# Substitutions in a minibinder against TsaE

The target was the tRNA threonylcarbamoyladenosine biosynthesis protein TsaE from an Omnitrophica bacterium.

Target sequence: MIFVSHSERQTRMLAKKIAALLKLGDIICLTGDLGSGKTVFTKGIAWGLGIAPEKIVSPTFVLLRQYEQSRIPLFHFDLYRVAHSRQISEVGYEEYMFDAGVTVVEWAERLGVLMPESYLKISLRIVSDKSRALTFTARGNRYSALLRQLHAIIKP

Starting binder: MSDEEEFARYLREKAPDIDILRVTEIKSKGRFRTFKVEYRYKDDPSRIRYIKMVVDIEELREALRR

The predicted pose of the binder on its target:
């Protein structure tokens, strides 16, 4: 499934709608080049979970942010500066990836052998200055069902 | 200055609309520190909020030198 967003606002609104369908244990893997909108998408997910728009700066040296005062806990990984998957193992990522919450991983390709067996993947590609193409790929029965729900939401 | 104090300083500098009430290091492994950050929005001061952050301490120290 492909969705073309024409603004950061559209990307955030799409992500907010997706957040309404998320359940405990859901994993969203984001890939795409720098500036493709991964963080904009993540903020939309957070917004849909009841987290006010982030006012704390999110520097790339913060590997994980855990929000517990949301509708569903949000575990936000940003792997931009991760050179080796061992760094991810050192923080005990399994506690956050498979625990009671929603996990969003920016730069998910950096997971390597730590990639979960099932997830929703969203690949963001820059089409033009304001436009991004979001390609959705489901892995596993849960995420195939989630993708079908998304089709119903974003068609209208 | 402790790692907790350095991270608190960084957060206060970058997020002036938020009161950073306390930063507690709850885990340390290699170059990573897990901080529990107690904070509130200045426009909603009665609500205390918490967030856990895993921070690359070497990168934090570099950012503070700039």
């Amino acid at each position: 499934m492909i969705f073309v967003s024409h603004s950061e606002r559209q990307t955030r609104m799409l992500a907010k709608k997706i957040a309404a369908l998320l359940k405990l244990g859901d994993i969203i893997c984001l890939t795409g080049d720098l500036g493709s909108g991964k963080t904009v998408f993540t903020k939309g997910i957070a917004w849909g979970l009841g987290i006010a728009p982030e006012k704390i700066v999110s520097p790339t040296f913060v590997l994980l942010r855990q929000y517990e005062q949301s509708r569903i806990p949000l575990f936000h990984f940003d792997l931009y500066r991760v050179a080796h998957s061992r760094q991810i193992s050192e923080v005990g990522y399994e506690e956050y990836m498979f625990d009671a919450g929603v996990t969003v991983v920016e730069w998910a390709e950096r997971l390597g052998v730590l990639m979960p067996e099932s997830y929703l993947k969203i690949s963001l590609r820059i089409v033009s200055d304001k436009s991004r193409a979001l390609t959705f790929t489901a892995r596993g029965n849960r995420y195939s069902a989630l993708l079908r729900q998304l089709h119903a939401i974003i068609k209208p | 200055m402790s790692d907790e104090e350095e991270f608190a300083r960084y957060l206060r500098e970058k997020a002036p609309d938020i009161d950073i009430l306390r930063v507690t290091e709850i885990k340390s492994k290699g170059r990573f520190r897990t901080f529990k950050v107690e904070y509130r929005y200045k426009d909603d001061p009665s609500r205390i909020r918490y967030i856990k952050m895993v921070v690359d301490i070497e990168e934090l120290r570099e950012a503070l030198r700039r």

All structures and effects described here were predicted by a structural model and, though plausible, have not been verified experimentally.

## Round 1: I18E and I51V

In the starting binder, the first parent, Ile18 on strand 1 touched the target's Lys55 and Ile56, while Ile51 on strand 3 lay against its Arg65 and Tyr67. With both substituted, predicted affinity decreased. Glu18 and Val51 kept those partners, and Glu18 added a hydrogen bond to the Ile56 backbone. Reduced nonpolar surface at either position may have been responsible.

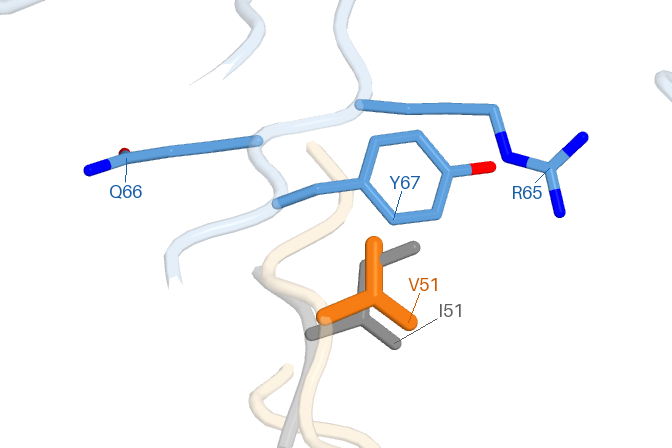
I51V beside target Arg65, Gln66 and Tyr67, with the old side chain gray, the new one orange and target residues blue. Throughout, dashed lines are the polar contacts of just the one model drawn; a bond that most other predictions lack is treated as absent in the text.

## Round 2: Y10F and I18W

Binder Tyr10, on helix 1, rested on the target's Pro59 and Phe61, and Ile18 met its Lys55 and Ile56. The double substitution underperformed badly in silico. No reliable binding arrangement emerged, so the missing hydroxyl could not be separated from the bulky tryptophan as a cause.

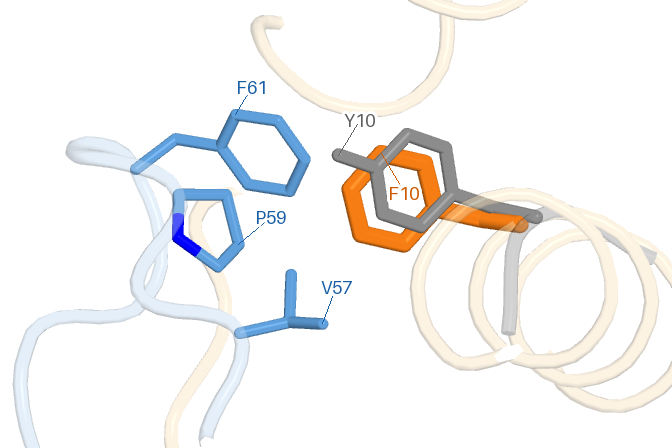
Y10F with target Val57, Pro59 and Phe61.

## Round 3: I51F

An aromatic ring replaced the binder's Ile51, which contacted target Arg65 and Tyr67. Predicted affinity fell sharply. The binder could not be placed with confidence, perhaps because the ring was too large for the site.

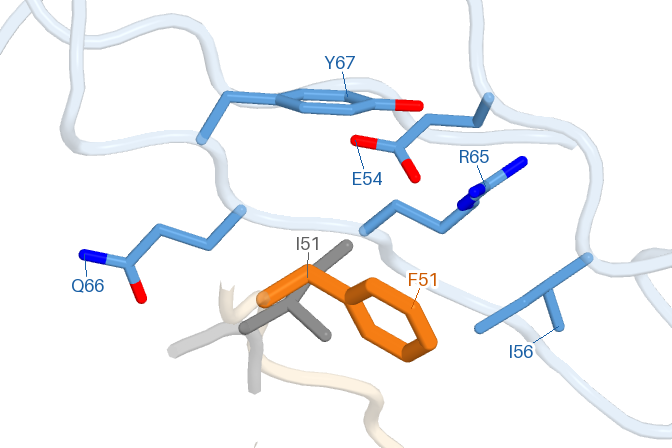
I51F among target Glu54, Ile56, Arg65, Gln66 and Tyr67.

## Round 4: E59D

Glu59, on binder helix 2, touched target Phe61 and formed a salt bridge with Arg81. Shortening it left predicted affinity essentially unchanged. Asp59 preserved both interactions, suggesting that either length could reach. The parent was retained.

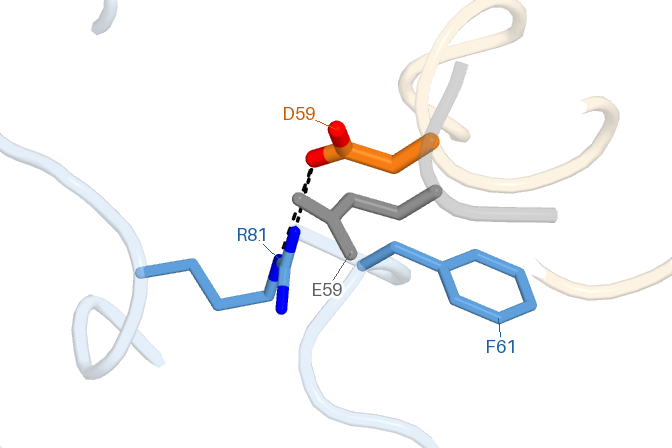
E59D near target Phe61 and Arg81.

## Round 5: I51L

Binder Ile51, against target Arg65 and Tyr67, was exchanged for its isomer. The modelled interface deteriorated. Leu51 reached only Tyr67. Binder Asp17 gained a salt bridge to target Lys55, but Tyr41 left target Ala52 and Ile48 lost its backbone hydrogen bond to target Gln69. The different branching probably shifted how the binder sat.

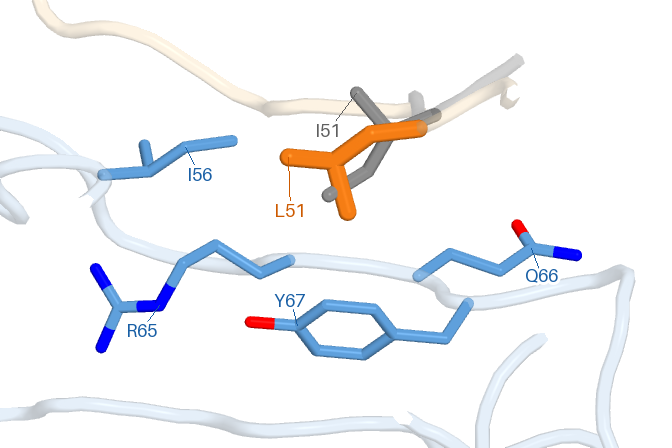
I51L with target Ile56, Arg65, Gln66 and Tyr67.

## Round 6: I51Y

Tyrosine took the place of binder Ile51 beside target Arg65 and Tyr67. This was expected to reduce affinity greatly. As with phenylalanine, the predicted complex was unreliable, which suggested too little room for a ring.

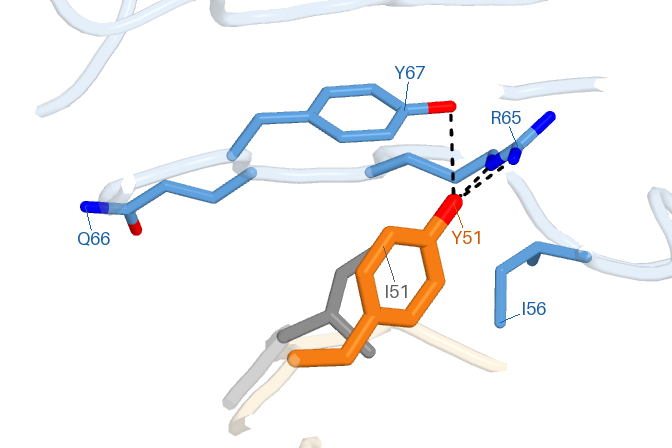
I51Y alongside target Ile56, Arg65, Gln66 and Tyr67.

## Round 7: M53E

Met53, on binder strand 3, contacted the target's Ile56, Val62 and Arg65. The glutamate variant underperformed the parent in silico. Glu53 formed a salt bridge with Arg65 and still touched Val62, but not Ile56. The cost of putting a charge in partly nonpolar surroundings likely outweighed the ion pair.

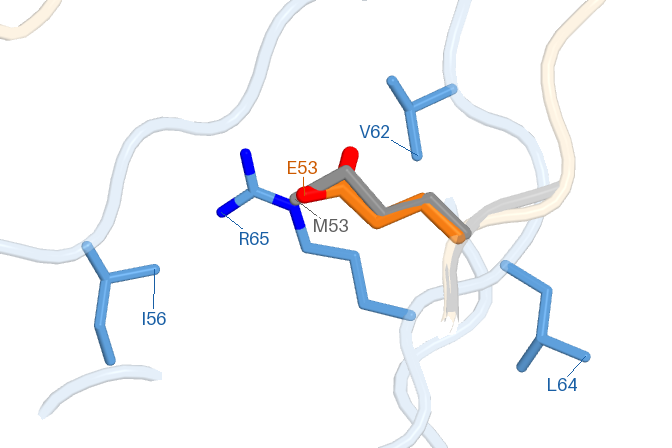
M53E with target Ile56, Val62, Leu64 and Arg65.

## Round 8: I18R

Arginine replaced binder Ile18, the neighbor of target Lys55 and Ile56. Predicted affinity decreased. Arg18 kept both and added a salt bridge to target Glu54, but binder Lys14, Tyr41 and Ile48 lost their contacts with target Val57, Ala52 and Gln69, respectively. Accommodating the long side chain may have displaced them.

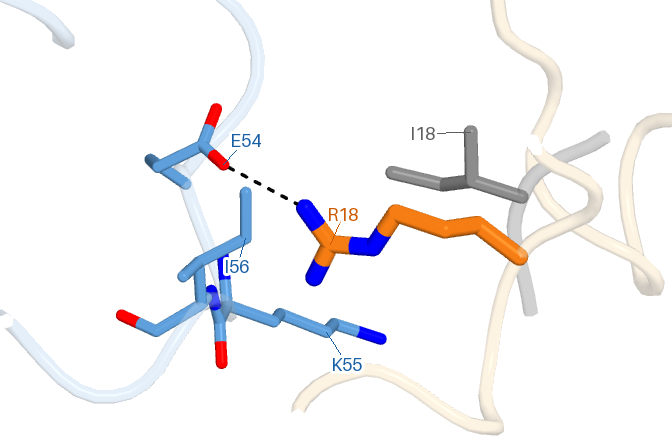
I18R near target Glu54, Lys55 and Ile56.

## Round 9: I18Y

Binder Ile18, on target Lys55 and Ile56, next became tyrosine. The modelled interface worsened. Tyr18 touched both residues and hydrogen-bonded to their backbone, so the contacts did not explain the decline.

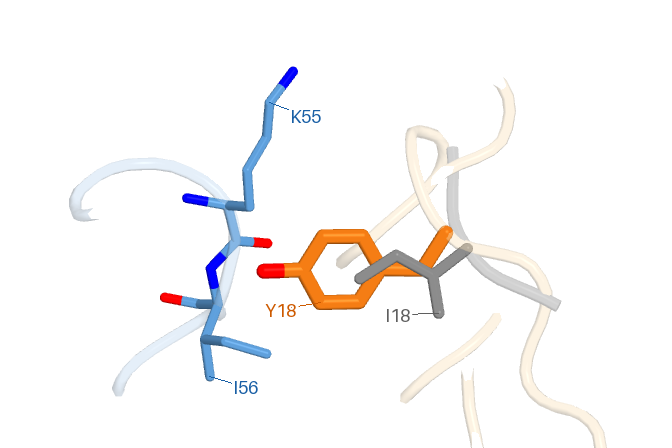
I18Y against target Lys55 and Ile56.

## Round 10: L60M

Leu60, on binder helix 2, leaned on target Phe61. With methionine there, predicted affinity increased. Met60 stayed on Phe61, binder Phe7 joined it, and Phe32 reached target Glu90, although Val54 no longer nestled against target Leu63. The flexible side chain may have allowed a closer fit around the ring. This variant became the parent.

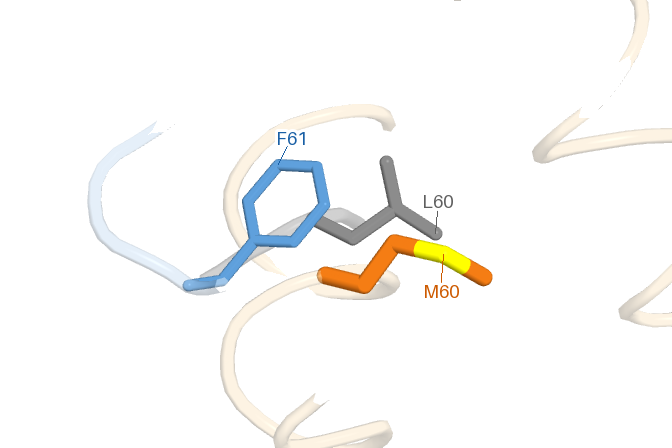
L60M beside target Phe61.

## Round 11: V54F

Val54, on binder strand 3, made backbone hydrogen bonds with target Leu63 and Leu64 and touched the Leu64 side chain. Phenylalanine was expected to reduce affinity. Phe54 kept these interactions and extended to target Tyr96, but the rigid ring may have fitted awkwardly.

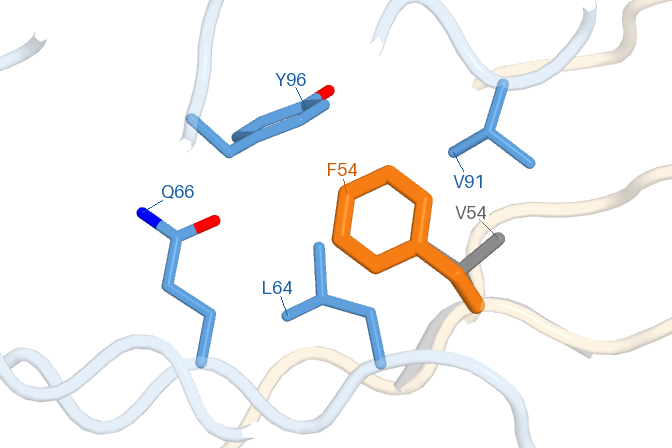
V54F among target Leu64, Gln66, Val91 and Tyr96.

## Round 12: Y41K

Tyr41, on binder strand 2, hydrogen-bonded to the backbone of target Pro53 and lay against Lys55. The lysine variant performed about as well as the parent in silico. Lys41 only grazed target Ala52 and Glu54. Target Lys55 lost contact with binder Ile18 and switched its salt bridge from binder Asp43 to Asp17, so this edge appeared adaptable. The substitution was not kept.

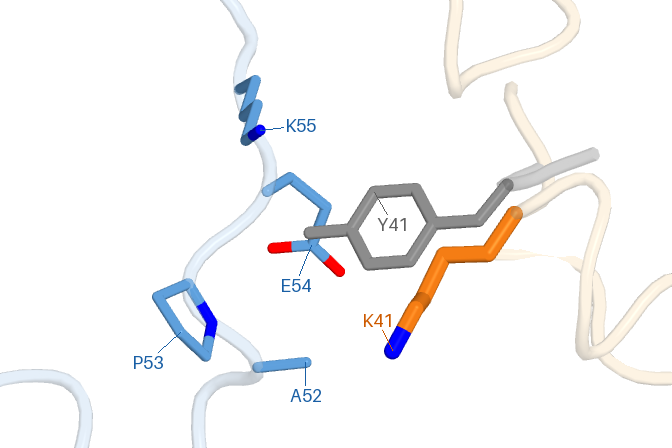
Y41K near target Ala52, Pro53, Glu54 and Lys55.

## Round 13: K52D

Lys52, on binder strand 3, paired through its backbone with target Gln66, lay along Gln66 and Glu68, and formed a salt bridge with Glu68. On reversing its charge, the modelled interface deteriorated severely. Asp52 retained the backbone pairing but put a negative charge near Glu68, probably turning attraction into repulsion.

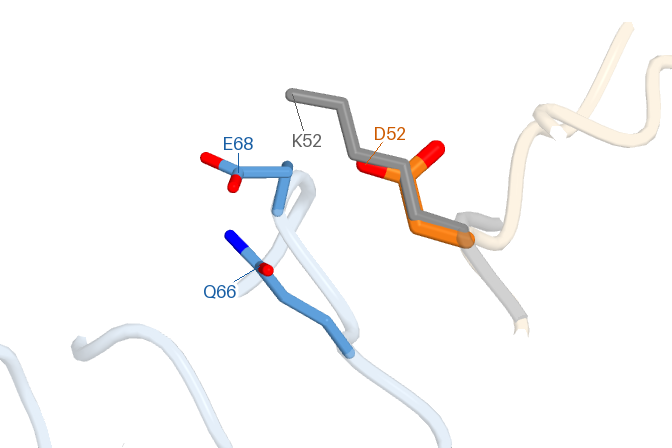
K52D with target Gln66 and Glu68.

## Round 14: V54L and E59L

Binder Val54 paired with the backbone of target Leu63 and Leu64 and touched the latter's side chain, while Glu59 formed a salt bridge with target Arg81. The double substitution outperformed the parent in silico. Leu54 kept its predecessor's contacts and reached target Val91, and Leu59 traded the salt bridge for packing against Phe61 and Arg81. Greater nonpolar burial at either site could account for the gain. Both were carried forward.

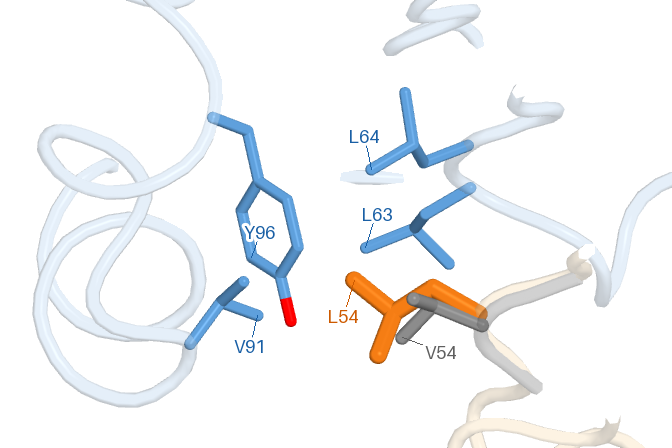
V54L among target Leu63, Leu64, Val91 and Tyr96.

## Round 15: Y50V and K52E

On binder strand 3, Tyr50 touched target Gln69 and hydrogen-bonded to it through the backbone, while Lys52 engaged target Gln66 and Glu68. Predicted affinity dropped when both were replaced. Val50 and Glu52 kept only the backbone hydrogen bonds. Losing the Glu68 salt bridge probably hurt, as in round 13, though Y50V may also have contributed.

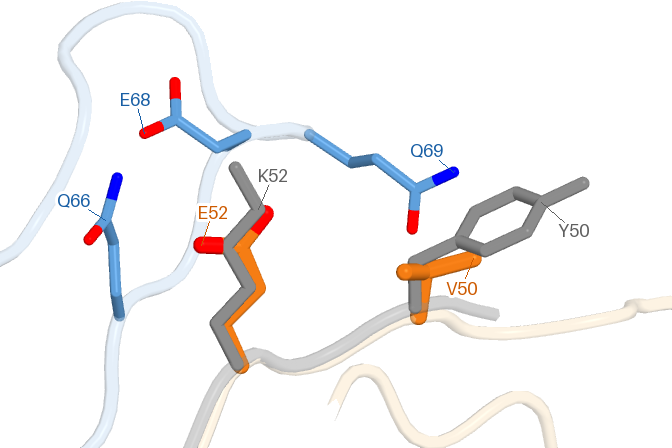
K52E and Y50V with target Gln66, Glu68 and Gln69.

## Round 16: M53L

In the current parent, Met53 contacted target Ile56 and Val62. The modelled interface improved with leucine. Leu53 lay against Val62 and Arg65, and binder Tyr50 gained packing and a hydrogen bond with target Glu68, while Phe7 left Val62. Unlike glutamate, leucine kept the site nonpolar, and its shape may have seated the strand better. The variant was adopted as the parent.

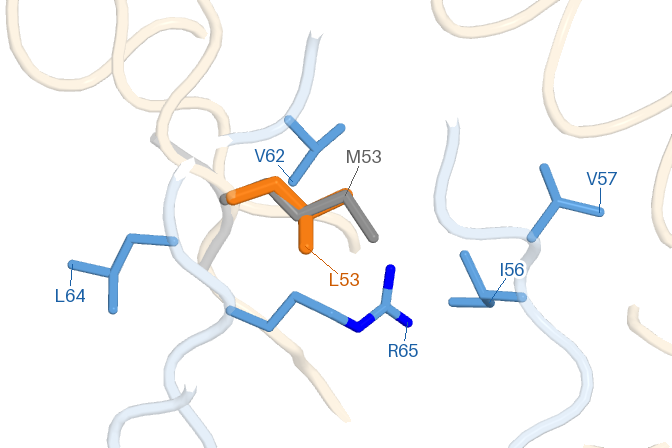
M53L with target Ile56, Val57, Val62, Leu64 and Arg65.

## Round 17: M60L

Binder Met60, on target Phe61, was returned to leucine. The reversion was expected to reduce affinity. Leu60 still touched Phe61, so the preference for methionine, also seen in round 10, presumably reflected a subtle difference in fit.

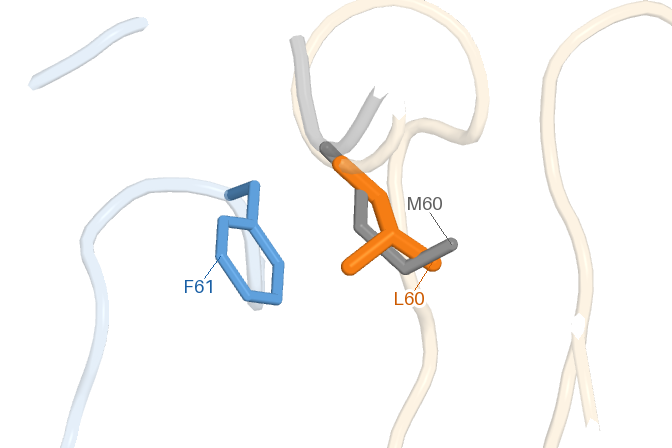
M60L next to target Phe61.

## Round 18: I18L and M60L

Leucine replaced both binder Ile18, on target Lys55 and Ile56, and Met60, on target Phe61. The pair underperformed in silico. Both leucines kept those partners, but binder Tyr10 lost contact with target Val57. Since M60L alone was unfavorable, the effect of I18L remained uncertain.

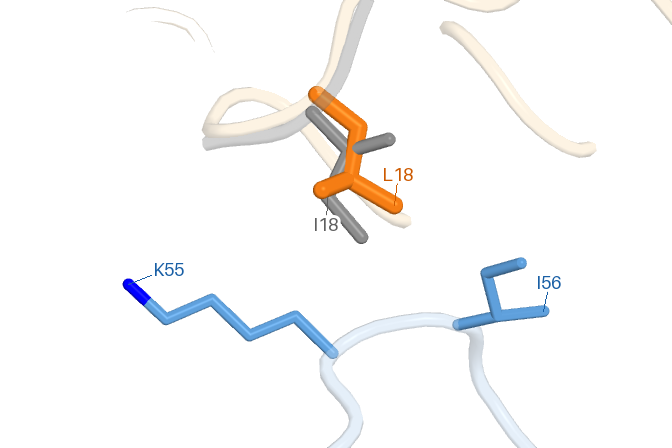
I18L beside target Lys55 and Ile56.

## Final design

The best design came from round 16 and carried M53L, V54L, E59L and L60M. It far outperformed the starting binder in silico, and its interface was modelled with confidence.

Final binder: MSDEEEFARYLREKAPDIDILRVTEIKSKGRFRTFKVEYRYKDDPSRIRYIKLLVDIELMREALRR

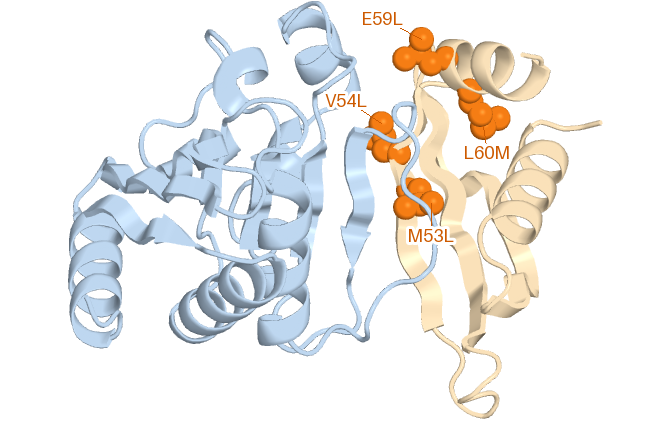
The final complex, with the target pale blue, the binder pale orange and side chains that differ from the start as orange spheres.

## What the predictions favored

The interface rested on backbone hydrogen bonds from binder positions 50, 52, 54 and 56 to the target between Phe61 and Gln69. Along this stretch, the predictions favored isoleucine at 51 against target Arg65 and Tyr67, lysine at 52 opposite Glu68, and leucine at 53 beside Val62. Leucine at 54, near target Leu64 and Val91, was favored jointly with leucine at 59.

Target Phe61 drew a largely nonpolar cluster of binder Phe7, Tyr10, Val55, Leu59, Met60 and Ala63, with methionine preferred over leucine at 60. No variant at binder position 18 improved on isoleucine against target Lys55 and Ile56, whereas position 41 tolerated lysine.

The predictions argued against aromatic rings at binder positions 18, 51 and 54, acidic residues at 52 and 53, and arginine at 18. Added salt bridges or hydrogen bonds did not reliably raise predicted affinity, and every retained substitution introduced a medium-sized nonpolar side chain.